Student: The target is a bacterial DUF4404 domain-containing protein: MIQNTIEKIEERLKKAESLTEENKAELINLLSTLKAEIIELSNTHSEHAESITGFTELSAREATRKEKNPELMKLSLEGLAASVEGFETSHPTLVGVVNRICTALSNLGI
The starting nanobody is: EVQLVESGGGVVQPGGSLRLSCVASRIDFDDSVMAWYRQTPGNQRDWLATIFGNVIILYADSVKGRFTVSRDNAKNTVYLQMNSLRPEDTALYYCRDYDDDYWGQGTLVTVSS

The two are predicted to dock like this:
Amino acid sequence: MIQNTIEKIEERLKKAESLTEENKAELINLLSTLKAEIIELSNTHSEHAESITGFTELSAREATRKEKNPELMKLSLEGLAASVEGFETSHPTLVGVVNRICTALSNLGI
Amino acid sequence: EVQLVESGGGVVQPGGSLRLSCVASRIDFDDSVMAWYRQTPGNQRDWLATIFGNVIILYADSVKGRFTVSRDNAKNTVYLQMNSLRPEDTALYYCRDYDDDYWGQGTLVTVSS
């Protein structure tokens, strides 16, 4: 589930015509870090790992869509940010990479 | 090829309930992102709800608390349970497959006394 979902996100980003090569490279590097953090998290917090993965996919799908839905985009990014609340101390790298992904995707959306 | 077939539309009185179905033909339905939209004549399609697997469900503010999305992965089906229906809910209702950006033909819901 988690590995397949991250692979789908990476493939979607590589194919997105609305992204510069710099933006693609940034997001793919962030996703690589996220994948490692989520795999580790899933050993102890499997439901949170699934939530983070799902909101990342929804946010990426909506941010790269030609016809964007601002309400869905906002809710998806808010869900992604909320999914790591409480992990700031125990998993600072995870929280950091999620916040950077949120910023990068928000700049692509409306 | 993805095919989406909506059903369950009809005429109901205000305050009534109706359950819509959308049958999808795809191999990896369990991981799919499915959504419900509606459209009145002359207007753009309005987003209502999105369901990702059985994990994440999002609703537009206009329907939150009244509409519920669910899915039956064994039947490749997503549902929209609509409660406390109002005349302004009258519309053509579509399901959407976000993976392939594919739409169904729609099913008509009319809320009228």

Tutor: All structures and binding changes here are computed predictions, not measurements.

Student: Numbering each chain sequentially, what do the nanobody substitutions I to M at position 56 and R to A at 96 do?

Tutor: Predicted binding is essentially unchanged, so neither is kept. In CDR2, M56 rests against target G54 and F55 just as I56 does. In CDR3, A96 removes a positive charge near target R65, with no net benefit for the pair.

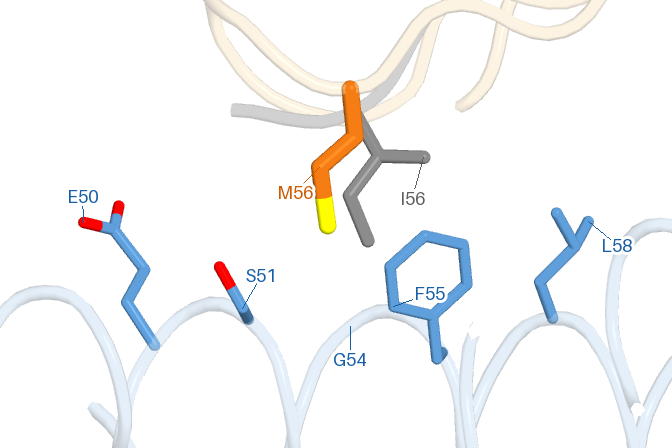
I to M at position 56 near target G54 and F55, with the old side chain gray, the new orange and target residues blue. The close-ups each come from a single predicted structure, whose polar contacts are dashed; a bond that most other predictions lack is treated as absent in the text.

Student: What about D to Q at position 99?

Tutor: Predicted affinity decreases. D99, in CDR3, lies near the like-charged target E57, so neutralizing it might seem helpful. Yet this candidate has no reliable placement on the target, suggesting the acid has some value.

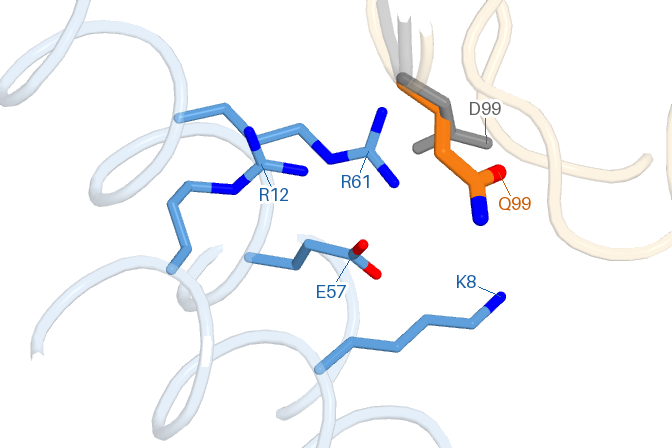
D to Q at position 99, overlaid on the earlier pose near target R12, E57 and R61.

Student: And D to E at position 31?

Tutor: Predicted binding stays about the same. D31, in CDR1, touches target M1, whereas the longer E31 finds no steady partner. That contact seems dispensable, and the starting design remains the running best.

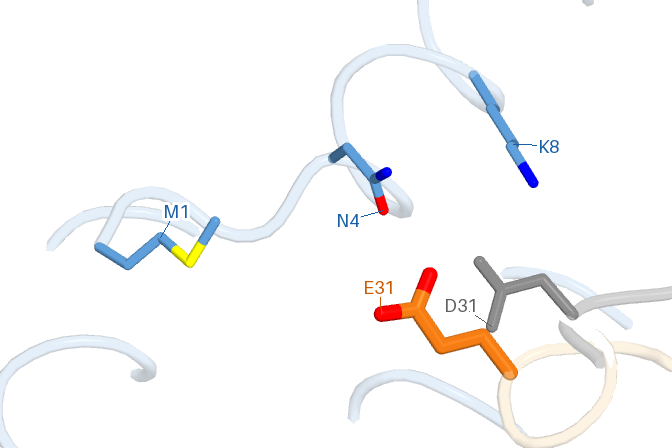
D to E at position 31 near target M1, N4 and K8.

Student: How does I to W at position 56 fare?

Tutor: It is predicted to diminish binding, and the pose becomes uncertain. I56 lies against target G54 and F55. Glycine lets a neighbor approach the helix closely, and tryptophan may be too bulky for that fit.

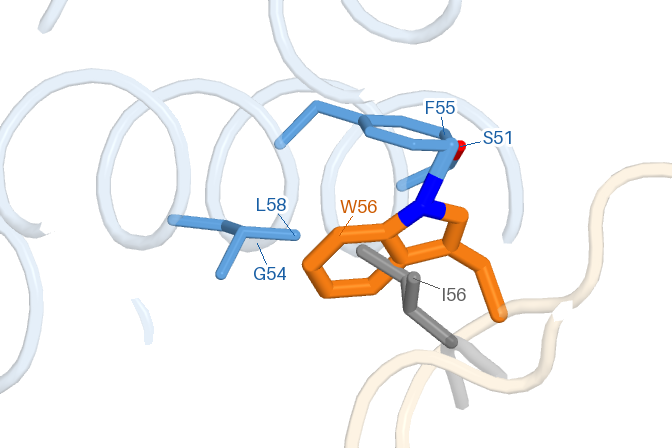
I to W at position 56 near target G54 and F55.

Student: Suppose I to L at position 56 comes with D to L at 99?

Tutor: Predicted affinity decreases sharply, leaving no dependable pose. Leucine branches differently from the isoleucine against target G54 and F55, while position 99 again loses its charge. Either could be responsible.

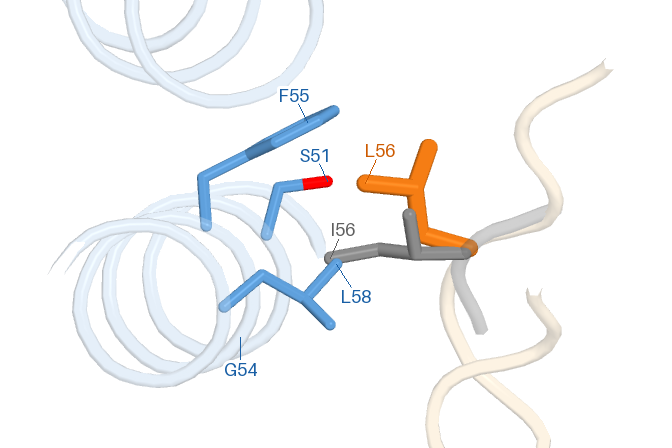
I to L at position 56, overlaid on the earlier pose near target G54 and F55.

Student: What happens with V to T at position 55 and Y to Q at 98?

Tutor: Predicted binding is improved, making this the running best. In CDR2, T55 gives up valine's contact with target S51. In CDR3, Q98 trades tyrosine's packing on target L72 for a hydrogen bond to target E62, and binder L58 now reaches L72. A polar side chain may suit that charged neighborhood, though the two substitutions cannot be credited separately.

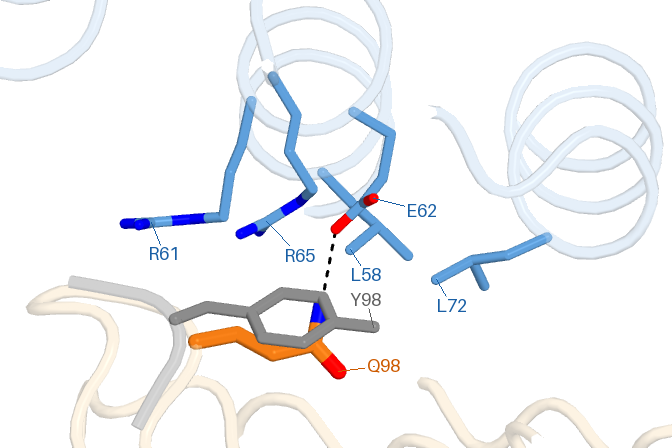
Y to Q at position 98 near target E62, R65 and L72.

Student: From there, D to L at position 31 and L to G at 58?

Tutor: Predicted binding is greatly reduced, with no trustworthy pose. D31 only grazes target K8, but binder L58, in CDR2, nestles against target L72, L75 and S76. Removing that hydrophobic side chain is the likelier cause, although it is not tested alone.

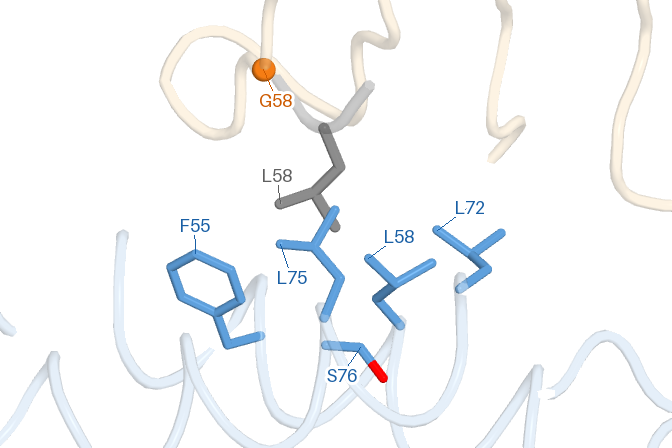
L to G at position 58 near target L72, L75 and S76.

Student: How about I to M at position 56 with Y to K at 59?

Tutor: Predicted affinity decreases and the placement is unclear. Y59, in CDR2, only brushes target E71 and L75. Since methionine at 56 is tolerated in an earlier pairing, suspicion falls on the lysine, but this combination cannot settle it.

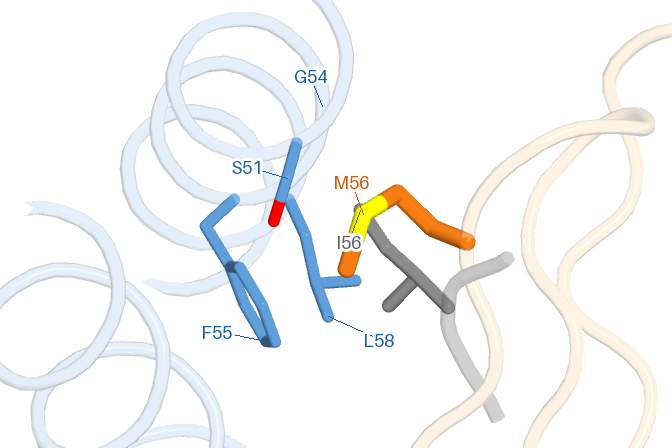
I to M at position 56 near target G54 and F55.

Student: And N to G at position 54 with Q to E at 98?

Tutor: Predicted binding is effectively unchanged, so the running best stands. Binder position 54, in CDR2, has no steady contact either way. E98 replaces the hydrogen bond to target E62 with packing on target R61 and a salt bridge to R65, apparently an even trade.

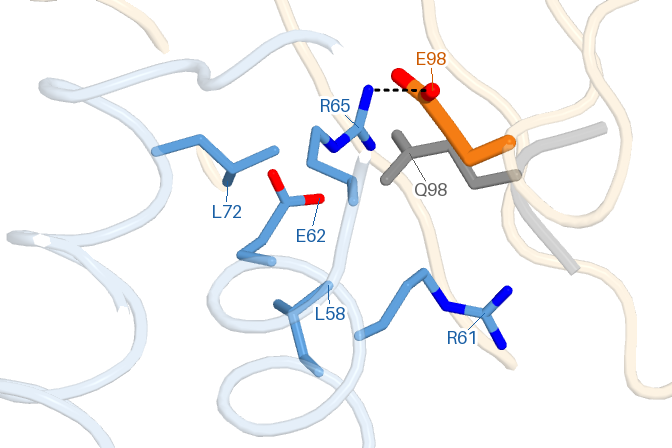
Q to E at position 98 near target R61, E62 and R65.

Student: What does T to A at position 50 do?

Tutor: It is predicted to boost binding and is carried forward. T50, in CDR2, hardly meets target L72, whereas A50 packs against it. The smaller, nonpolar side chain probably lets that leucine settle closer. Binder D99 also gains a salt bridge to target R65, while Q98 loses its bond to E62.

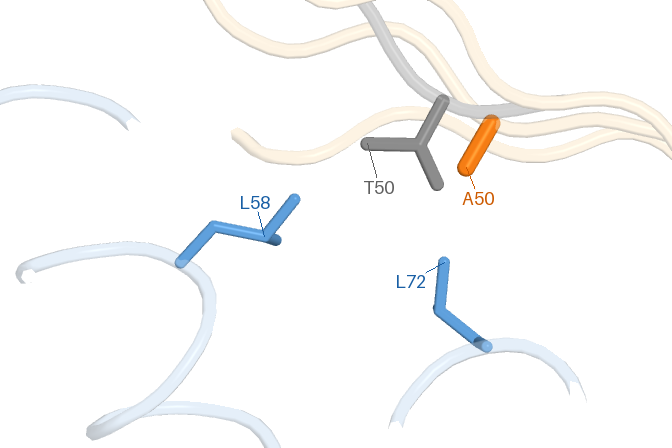
T to A at position 50 near target L58 and L72.

Student: What of I to Y at position 56?

Tutor: Predicted affinity decreases steeply, and no convincing pose emerges. As with tryptophan, a large ring seems a poor replacement for isoleucine against target G54 and F55.

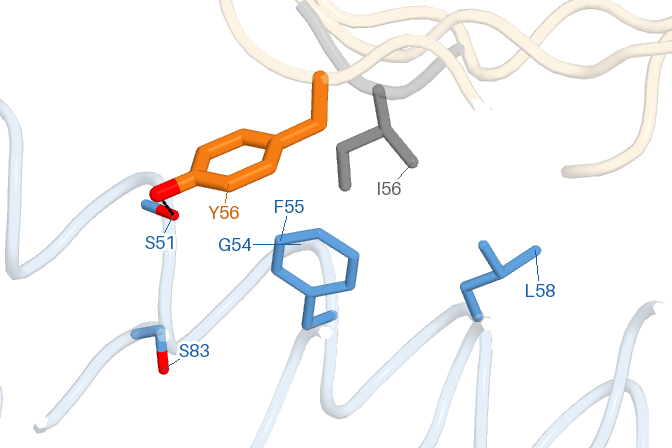
I to Y at position 56 near target G54 and F55.

Student: And D to K at position 101?

Tutor: Predicted affinity increases, giving a new running best. D101, in CDR3, forms a salt bridge with target R65 in the starting design, but by now sits near the acidic target E67. K101 has no steady contact, so the gain plausibly comes from relieving repulsion.

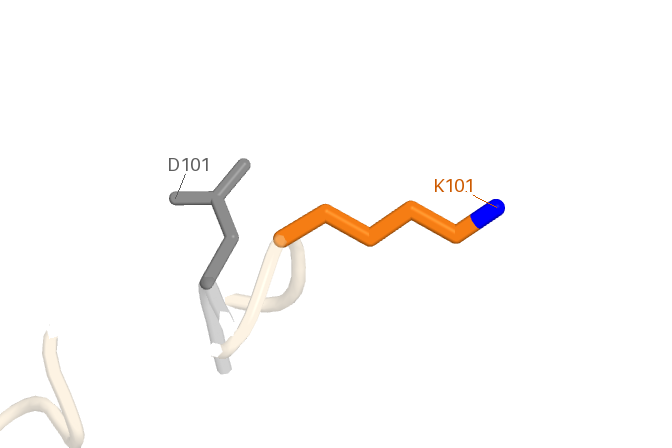
D to K at position 101, with the old binder overlaid on the new pose and no target residue close enough to draw.

Student: What about A to Q at position 50 plus F to W at 52?

Tutor: The pair is predicted to diminish binding severely, and the pose is no longer credible. A50 fits against target L72, and F52, in CDR2, against target E57, L58 and R61. Both substitutions add bulk, so crowding at either site could explain it.

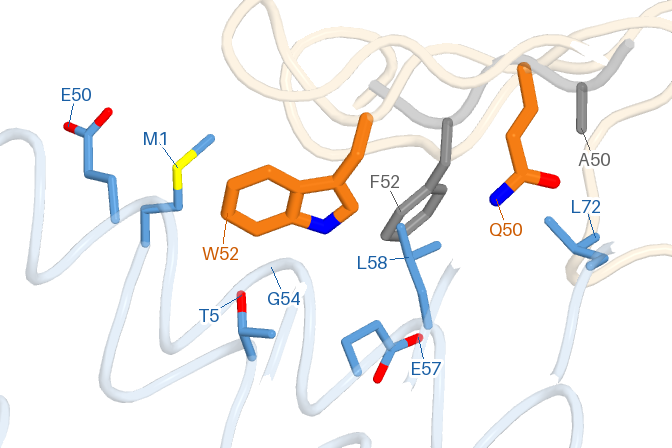
A to Q at position 50 and F to W at 52 near target E57, L58 and L72.

Student: How do V to I at position 33 and L to M at 58 compare?

Tutor: Predicted binding is reduced. I33, in CDR1, keeps valine's contact with target L58 and adds R61. Binder M58 keeps target L72 and L75 and adds target L58 and S76. However, binder F52 loses its packing on R61, so the extra contacts may come at the expense of fit.

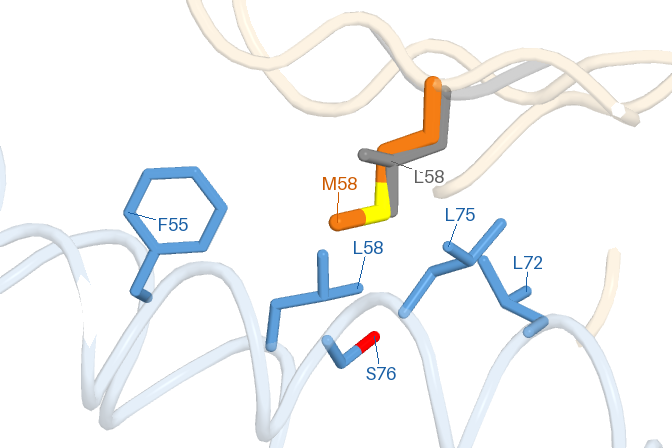
L to M at binder position 58 near target L58, L72, L75 and S76.

Student: What does D to Q at position 99 do in the current running best?

Tutor: Predicted affinity decreases dramatically. D99 now forms salt bridges with target R61 and R65, which Q99 merely skims. Glutamine can hydrogen bond but lacks the negative charge these arginines appear to need.

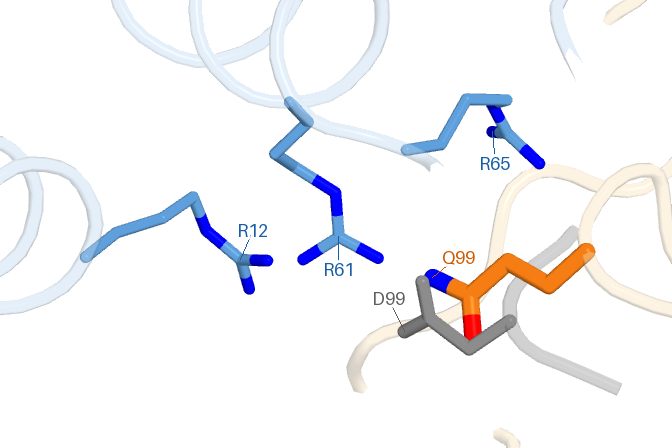
D to Q at position 99 near target R12, R61 and R65.

Student: And D to E at position 31 with S to G at 32?

Tutor: Predicted binding is improved, and both are kept. E31 retains a backbone hydrogen bond to target R61, shedding aspartate's salt bridges to target K8 and R61 and its repulsion with E57. G32, like serine, only grazes R61. Binder R96 loses a salt bridge to target E67, while binder D61 gains a backbone hydrogen bond to target E71, despite their like charges. These mixed changes do not clearly explain the gain.

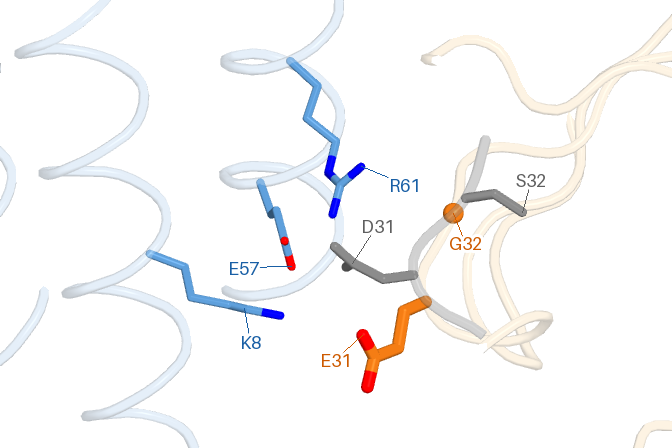
D to E at position 31 and S to G at 32 near target K8, E57 and R61.

Student: Which design is best overall?

Tutor: That candidate, with a confident modelled interface and predicted binding far better than the start. It carries E31, G32, A50, T55, Q98 and K101: EVQLVESGGGVVQPGGSLRLSCVASRIDFDEGVMAWYRQTPGNQRDWLAAIFGNTIILYADSVKGRFTVSRDNAKNTVYLQMNSLRPEDTALYYCRDQDDKYWGQGTLVTVSS

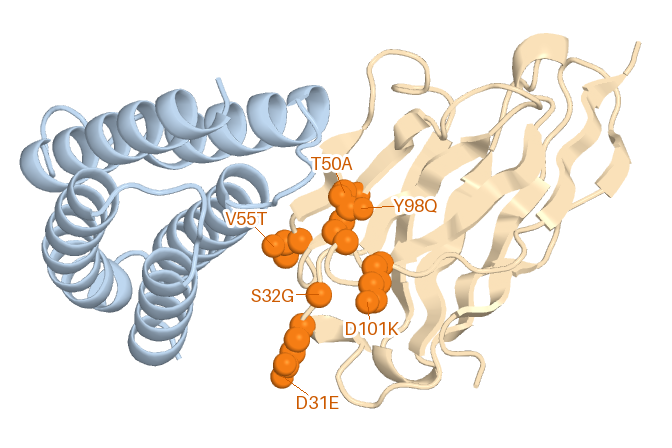
The final complex, with the target pale blue, the binder pale orange and side chains differing from the start as orange spheres.

Student: So what does this target want from a binder?

Tutor: The predictions favor closely fitting hydrophobic side chains on its helices. Binder W47, in the framework, covers target N69, E71, L72 and L75, with a small A50 and L58 packing alongside. Binder V33 and F52 meet target L58, and I56 lies against target G54 and F55.

They also favor an acid at binder position 99, where aspartate ends up bridging target R12, R61 and R65. Beside it, polar Q98 packs on R65 and hydrogen bonds to it through the backbone, while lysine is preferred over aspartate at 101.

Avoid large aromatics at 56 and neutralizing 99. On the weaker evidence of paired substitutions, also avoid enlarging 50 and 52, replacing the binder's L58, or assuming that more contacts mean stronger predicted binding.